The starting design is a nanobody set against the HigA family addiction module antitoxin from Asticcacaulis currens, which it meets side-on, using framework residues as well as its CDRs.

Target: MERDSAPPIAIAIPGEILLEEFLKPMNIAVEALADQIGHDQCLIDGFIKGQHRLEPDVLISIDRALGLSDGYWSNVQAQHDNHMAKTRSE

Starting design: QVQLVETGGGLVQAGGSLRLSCAASGNISSFSAMGWFRQAPGKQRELVAAITSDGSTYYADSVKGRFTISRDNTKGSVYLQMNSLKPEDTAVYYCAAINFRYRSSFYMYWGRGTQVTVSS

Predicted complex (target, then binder):
Amino acid sequence: MERDSAPPIAIAIPGEILLEEFLKPMNIAVEALADQIGHDQCLIDGFIKGQHRLEPDVLISIDRALGLSDGYWSNVQAQHDNHMAKTRSE
Amino acid sequence: QVQLVETGGGLVQAGGSLRLSCAASGNISSFSAMGWFRQAPGKQRELVAAITSDGSTYYADSVKGRFTISRDNTKGSVYLQMNSLKPEDTAVYYCAAINFRYRSSFYMYWGRGTQVTVSS
């Protein structure tokens, strides 16, 4: 969990990667992505803000909408989860 | 039906330059944005640069000032001039393009990638 105001930045939140590296540069509105995958924009907004994880079936739908291999976003989410777990256990 | 084909990759020494090209084949559509992403072994695919149909550009912080994206809208082509290359730029570079359809749906197209290797 992520909080905050000025922590040392170690790893980007998966939703930040989605927004800042895929959606904004390629001019894809969050609304358009949500509509394409059949989910409420609020669900995707929460993921972007780091407020919750997404279930595997939702992540696969994002993979496919963006033309990526199945498992792409679940791997990104898992890498972030593992980093946060290791950081906490140190 | 649209296929993107990258060319211009290769091996280059640090400090050198390469120019990547990406052309659409098949039924050419007007793309709302085109861009370049890259993926090094064991790493996530990351944005390098993107350009919209109105000419707005975006660059990853790691390449600002060294890379320049441009496009030829009449041919559906996008180019990436890469200067001052560093070993950290070593990756497979993928061309990407997006086309919006009626009713706000979109299709995202990717090329197969071209290898860029920068030796120290």
């Amino acid at each position: 969990m992520e909080r905050d105001s000025a922590p040392p930045i170690a790893i980007a939140i998966p939703g930040e990667i989605l927004l800042e590296e895929f959606l904004k540069p390629m001019n894809i509105a969050v609304e358009a992505l949500a509509d394409q995958i059949g989910h409420d924009q609020c669900l995707i907004d929460g993921f972007i803000k780091g407020q919750h994880r997404l279930e595997p079936d939702v992540l696969i739908s994002i993979d496919r909408a963006l033309g990526l291999s199945d498992g792409y976003w679940s791997n990104v989410q898992a890498q972030h989860d593992n980093h946060m777990a290791k950081t906490r256990s140190e | 039906q649209v296929q993107l084909v990258e060319t211009g990759g290769g091996l280059v020494q640090a400090g050198g330059s390469l120019r990547l090209s990406c052309a659409a084949s098949g039924n050419i559509s007007s793309f709302s944005a085109m861009g370049w992403f890259r993926q090094a072994p064991g790493k996530q695919r990351e944005l390098v640069a993107a350009i919209t149909s109105d000419g707005s550009t975006y660059y990853a912080d790691s390449v600002k000032g060294r890379f320049t994206i441009s496009r030829d809208n009449t041919k559906g082509s996008v180019y990436l001039q890469m200067n001052s290359l560093k070993p950290e730029d070593t990756a497979v570079y993928y061309c990407a393009a997006i086309n919006f359809r009626y009713r706000s749906s979109f299709y995202m197209y990717w090329g197969r990638g071209t290898q860029v290797t920068v030796s120290s």

Numbering is sequential along each chain, not an antibody scheme. The binder's A33, F37, I98 and M108 surround target M26, while its L47, A50 and Y58 cover target P25. Binder F106 rests among target I28, A32, L33, Q36, A65 and L66, and binder W110 lies against target F22, G67 and L68. All structures and outcomes here are computed, and none has been tested experimentally.

Each step makes substitutions in the template, meaning the best binder so far.

## Step 1: positions 58 and 98

The substitutions are Y to F at position 58, which touches target P25, and I to P at position 98, which touches target M26 and I28. Predicted affinity is about the same, so the template stays. Both new residues keep those contacts, suggesting that neither the tyrosine hydroxyl nor isoleucine's exact shape is essential.

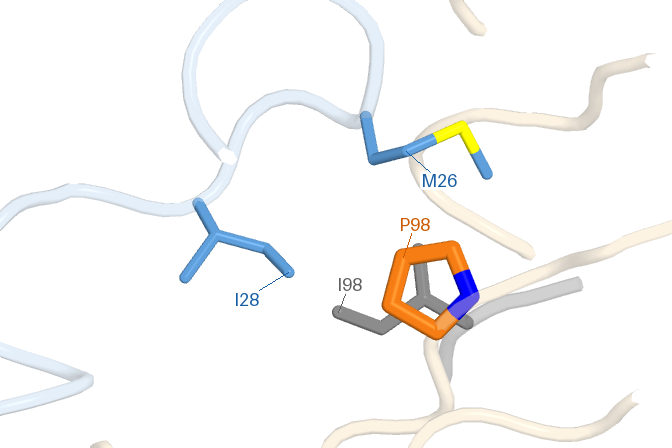
I to P at position 98 beside target M26 and I28, with the old side chain gray, the new one orange and the target blue. These views use one predicted model apiece and draw its polar contacts as dashes; the discussion ignores those that don't recur across predictions.

## Step 2: positions 56 and 104

S to R at position 56, which has no stable contact, comes with S to T at position 104, which grazes target A32. Predicted affinity is higher, and this becomes the template.

Binder T104 now lies against target E31, A32 and D35 and hydrogen-bonds to that aspartate, while binder S32 gains a hydrogen bond to target N27. The arginine finds no partner. Threonine plausibly helps by adding a methyl for packing while keeping a hydroxyl, though the pair is not separated.

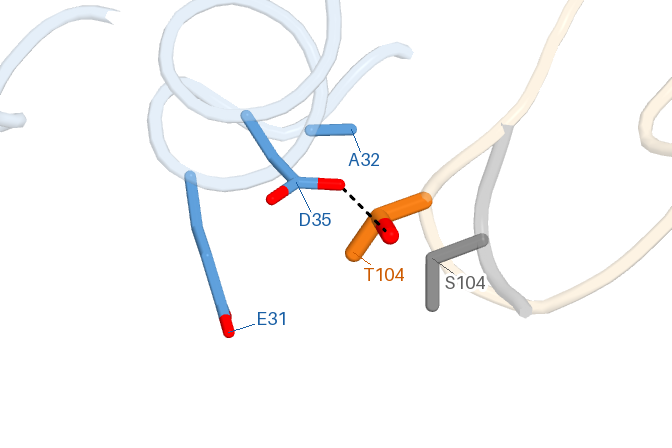
S to T at position 104 beside target E31, A32 and D35.

## Step 3: positions 52, 56, 100 and 105

CDR2 takes T to E at position 52, which touches target N27, and R to L at position 56, which is out of contact. CDR3 takes F to T at position 100, which skims target N27, I28 and A32, and S to H at position 105, which skims target Q36.

Predicted affinity is lower, and all four are dropped. The glutamate and histidine keep the old contacts, while the leucine and threonine hold none. Binder F106 regains target L66, but binder S32 loses its hydrogen bond and binder T104 its packing against target D35. Those losses may account for the decline.

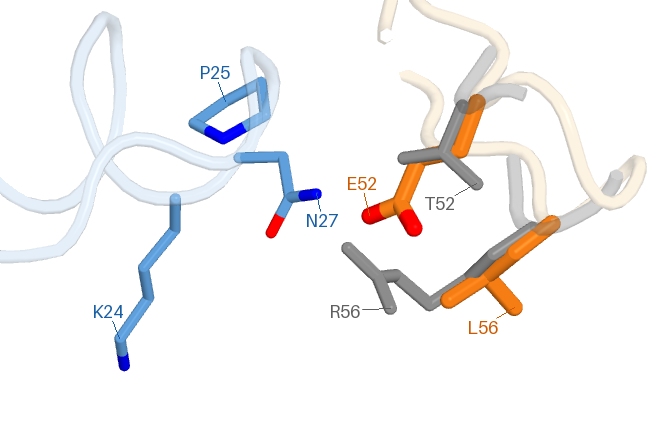
T to E at position 52 and R to L at position 56, with target K24, P25 and N27.

## Step 4: positions 58 and 104

Y to D at position 58 replaces a ring lying on target K24 and P25, and T to I at position 104 removes the hydroxyl bonded to target D35. Predicted affinity is essentially unchanged, and the template stays. The aspartate still touches target P25, and the isoleucine meets target A32 and D35. The threonine's hydrogen bond therefore looks dispensable when packing remains.

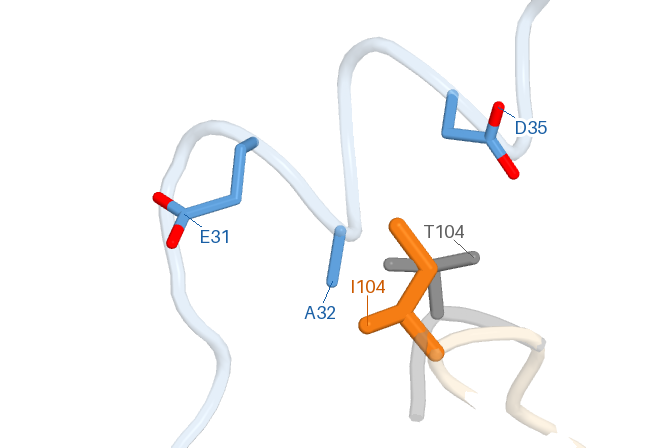
T to I at position 104 beside target E31, A32 and D35.

## Step 5: positions 33 and 52

This step pairs A to M at position 33, against target M26, with T to Y at position 52, against target N27. Predicted affinity is much lower, and neither is kept. The methionine still meets target M26, and the tyrosine hydrogen-bonds to the backbone of target P25. However, binder S32, L47 and A50 lose contacts with target N27, E21 and P25 respectively, as if the added bulk displaces a close-fitting surface.

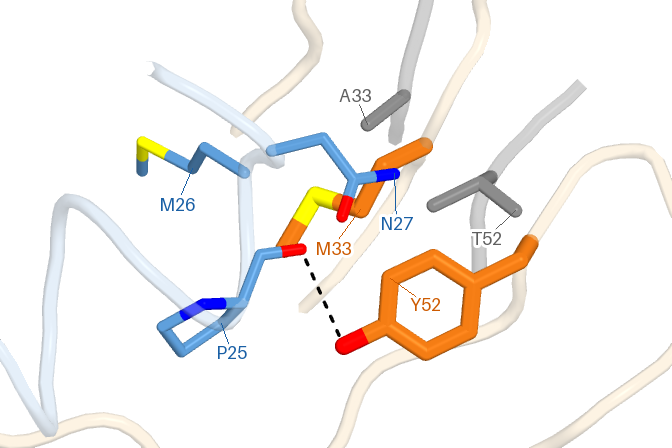
A to M at position 33 and T to Y at position 52, with target P25, M26 and N27.

## Step 6: positions 35 and 100

G to W at position 35, just touching target M26, accompanies F to L at position 100, lightly against target N27, I28 and A32. The result is much lower predicted affinity, so the template stands. No reliable pose emerges to give contacts, but tryptophan may simply not fit where glycine sits.

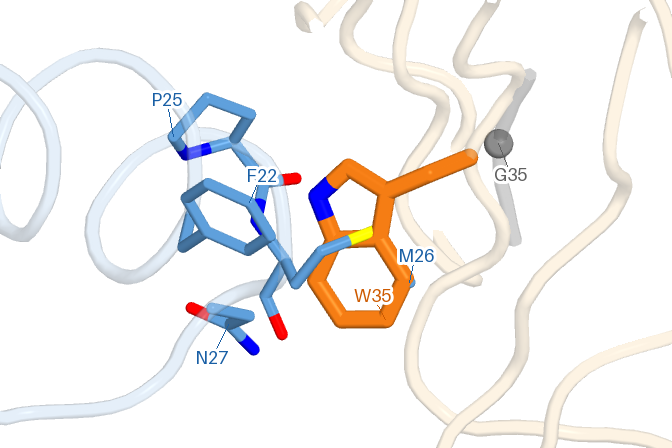
G to W at position 35, overlaid on the template's pose, with target F22, P25, M26 and N27.

## Step 7: positions 33 and 100

A to L at position 33, against target M26, joins the same F to L at position 100. Predicted affinity is again much lower, with no dependable pose, and the pair is discarded. Crowding at position 33 would agree with step 5, although the leucine shared with step 6 could also be responsible.

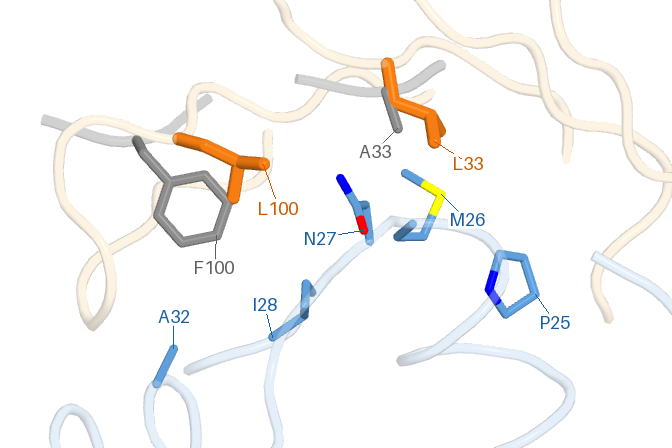
A to L at position 33 and F to L at position 100, with target M26, N27, I28 and A32.

## Step 8: positions 58, 98, 99 and 107

Two substitutions alter contacts: Y to I at position 58, on target K24 and P25, and I to V at position 98, on target M26 and I28. N to T at position 99 and Y to V at position 107 replace residues without lasting contacts.

The combination has higher predicted affinity and becomes the template. Binder I58 keeps target P25, binder V98 keeps both partners, and the other two remain out of contact. Binder F106 recovers target L66, so CDR3 may settle better, though step 3 shows that this contact alone is not enough.

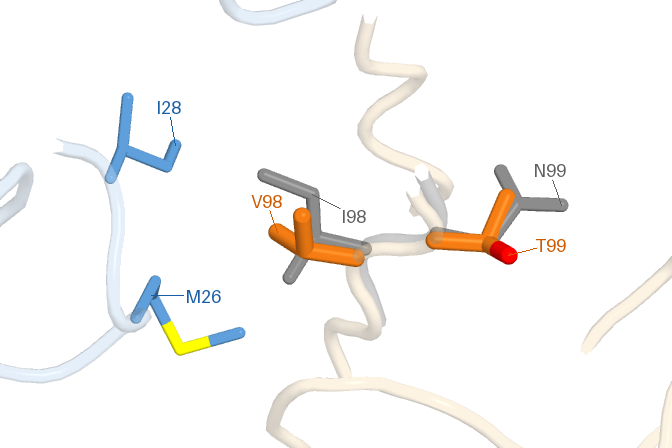
I to V at position 98 and N to T at position 99, with target M26 and I28.

## Step 9: positions 32, 100, 101 and 108

S to D at position 32 replaces a hydrogen-bond partner of target N27, and M to I at position 108 alters a contact with target M26 and L66. With them come F to Y at position 100, on the rim, and R to V at position 101, off the interface.

Predicted affinity holds level, and the template is retained. The tyrosine hydrogen-bonds to the backbone of target N27 and A29, but the aspartate only grazes target N27 and the isoleucine loses target M26. Framework contacts also shift, so gains and losses may cancel.

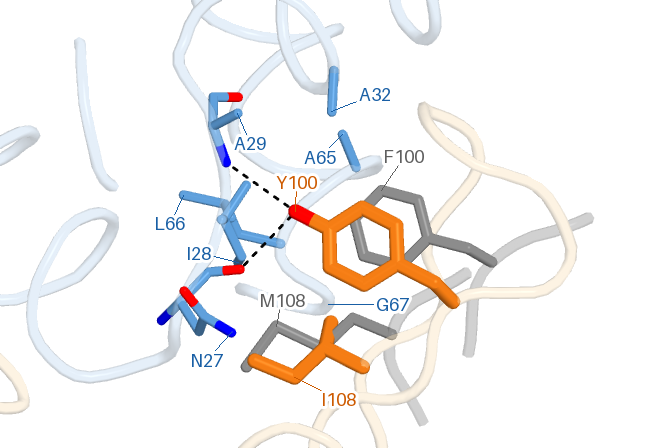
M to I at position 108 and F to Y at position 100, with target N27, A29, A32 and L66.

## Step 10: positions 33 and 105

The substitutions are A to S at position 33, against target M26, and S to F at position 105, which brushes target Q36. Predicted affinity comes out much lower, and both are dropped. With no trustworthy pose, contacts cannot explain why.

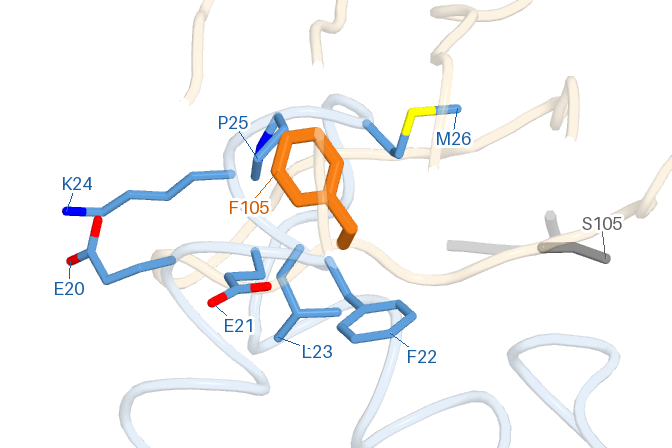
S to F at position 105, overlaid on the template's pose, with target E20 through M26.

## Step 11: positions 32 and 33

A to S at position 33, on target M26, now accompanies S to D at position 32, which bonds to target N27. Predicted affinity hardly moves, and the template stays. The aspartate loses contact, while the new serine keeps target M26 and hydrogen-bonds to its backbone. A small polar residue seems acceptable here, making the phenylalanine the likelier culprit in step 10.

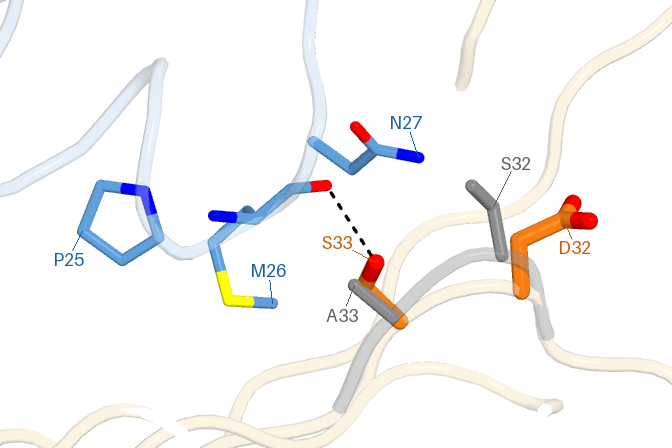
A to S at position 33 and S to D at position 32, with target P25, M26 and N27.

## Step 12: positions 106 and 108

F to L at position 106 replaces the ring among target I28, A32, L33, Q36, A65 and L66. M to V at position 108 shortens a side chain on target M26 and L66. Predicted affinity is lower, so neither carries forward. The leucine reaches only target I28 and Q36, the valine only target L66, and binder S32 and T104 lose their hydrogen bonds. The smaller residues probably underfill this largely hydrophobic patch.

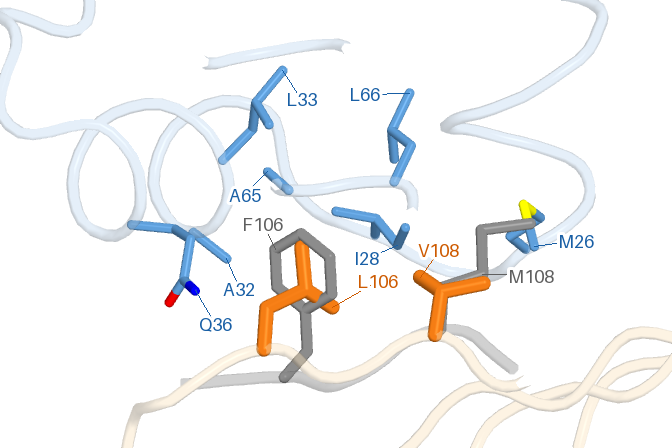
F to L at position 106 and M to V at position 108, with target M26, I28, Q36 and L66.

## Step 13: positions 98, 105, 106 and 108

F to V at position 106 and M to G at position 108 act on that same patch. They come with V to M at position 98, on target M26 and I28, and S to L at position 105, near target Q36. Predicted affinity is much lower, and the template stands. The pose is uncertain, but removing so much nonpolar surface is a plausible cause.

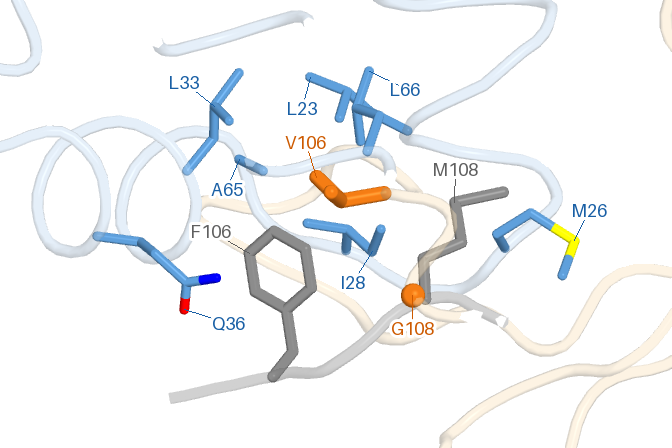
F to V at position 106 and M to G at position 108, overlaid on the template's pose, with target M26, I28, L33 and L66.

## Step 14: positions 58 and 99

I to Y at position 58 restores the original residue over target P25, alongside T to I at position 99, which is out of contact. Predicted affinity is similar, leaving the template in place. The tyrosine adds target K24, and the isoleucine finds no partner. This suggests that position 58 does not explain step 8 by itself.

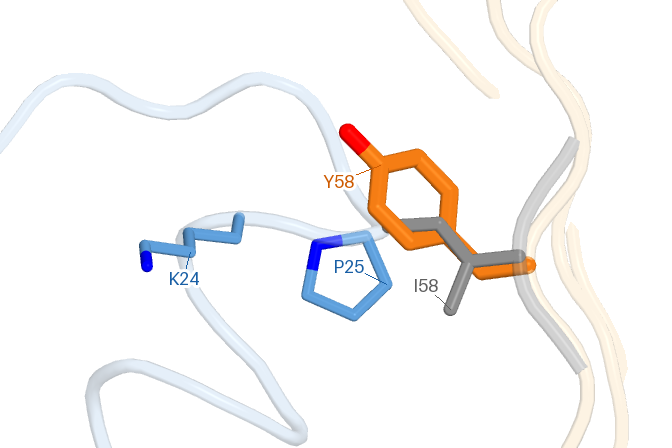
I to Y at position 58 beside target K24 and P25.

## Step 15: positions 98 and 106

V to F at position 98 adds a ring at target M26 and I28, while F to G at position 106 removes one from the adjoining patch. Predicted affinity is much lower, and the pair is set aside. The new phenylalanine keeps the valine's partners, but the glycine only grazes target Q36. The relocated ring apparently cannot replace the lost packing.

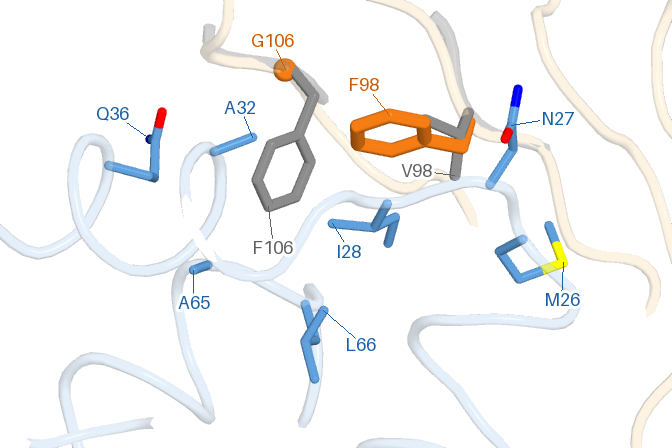
F to G at position 106 and V to F at position 98, with target M26, I28, Q36 and L66.

## Step 16: positions 35 and 106

G to D at position 35, close to target M26, is combined with F to Y at position 106, in the patch around target L33 and L66. This gives much lower predicted affinity and no reliable pose, so neither is kept. Burying a charge or a hydroxyl against nonpolar residues could be costly, and either might be responsible.

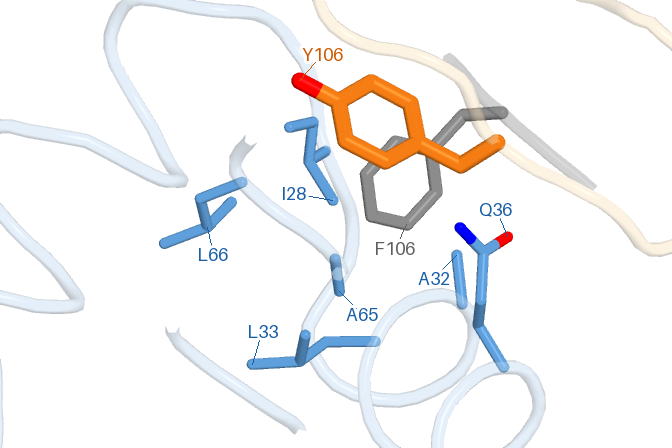
F to Y at position 106, overlaid on the template's pose, with target I28, L33, Q36 and L66.

## The resulting design

The best design is the template from step 8, which also carries the substitutions from step 2. Its predicted affinity is much higher than the starting design's, and its interface is modelled with confidence.

Final design: QVQLVETGGGLVQAGGSLRLSCAASGNISSFSAMGWFRQAPGKQRELVAAITSDGRTIYADSVKGRFTISRDNTKGSVYLQMNSLKPEDTAVYYCAAVTFRYRTSFVMYWGRGTQVTVSS

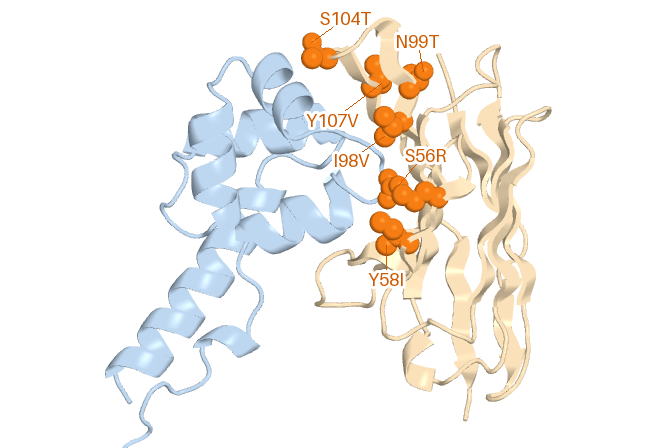
The final complex, with the target pale blue, the binder pale orange and side chains that differ from the start as orange spheres.

The predictions favor a close, mostly nonpolar fit around target P25, M26 and I28 and the neighboring patch at target L33 and L66. On the binder, that means phenylalanine at 106, methionine or possibly isoleucine at 108, a compact hydrophobic residue at 98, alanine or serine at 33, and glycine at 35. Threonine or isoleucine at 104 extends the packing to target D35, while position 58 accepts varied side chains. The binder's framework residues F37, Q44, R45, L47 and W110 also carry the interface, though no step tests them.

The predictions argue against bulk at 33 or 35, charge at 35, a large hydrophobic residue at 105, and shrinking 106 and 108 together. Each of these is inferred from substitutions made in combination.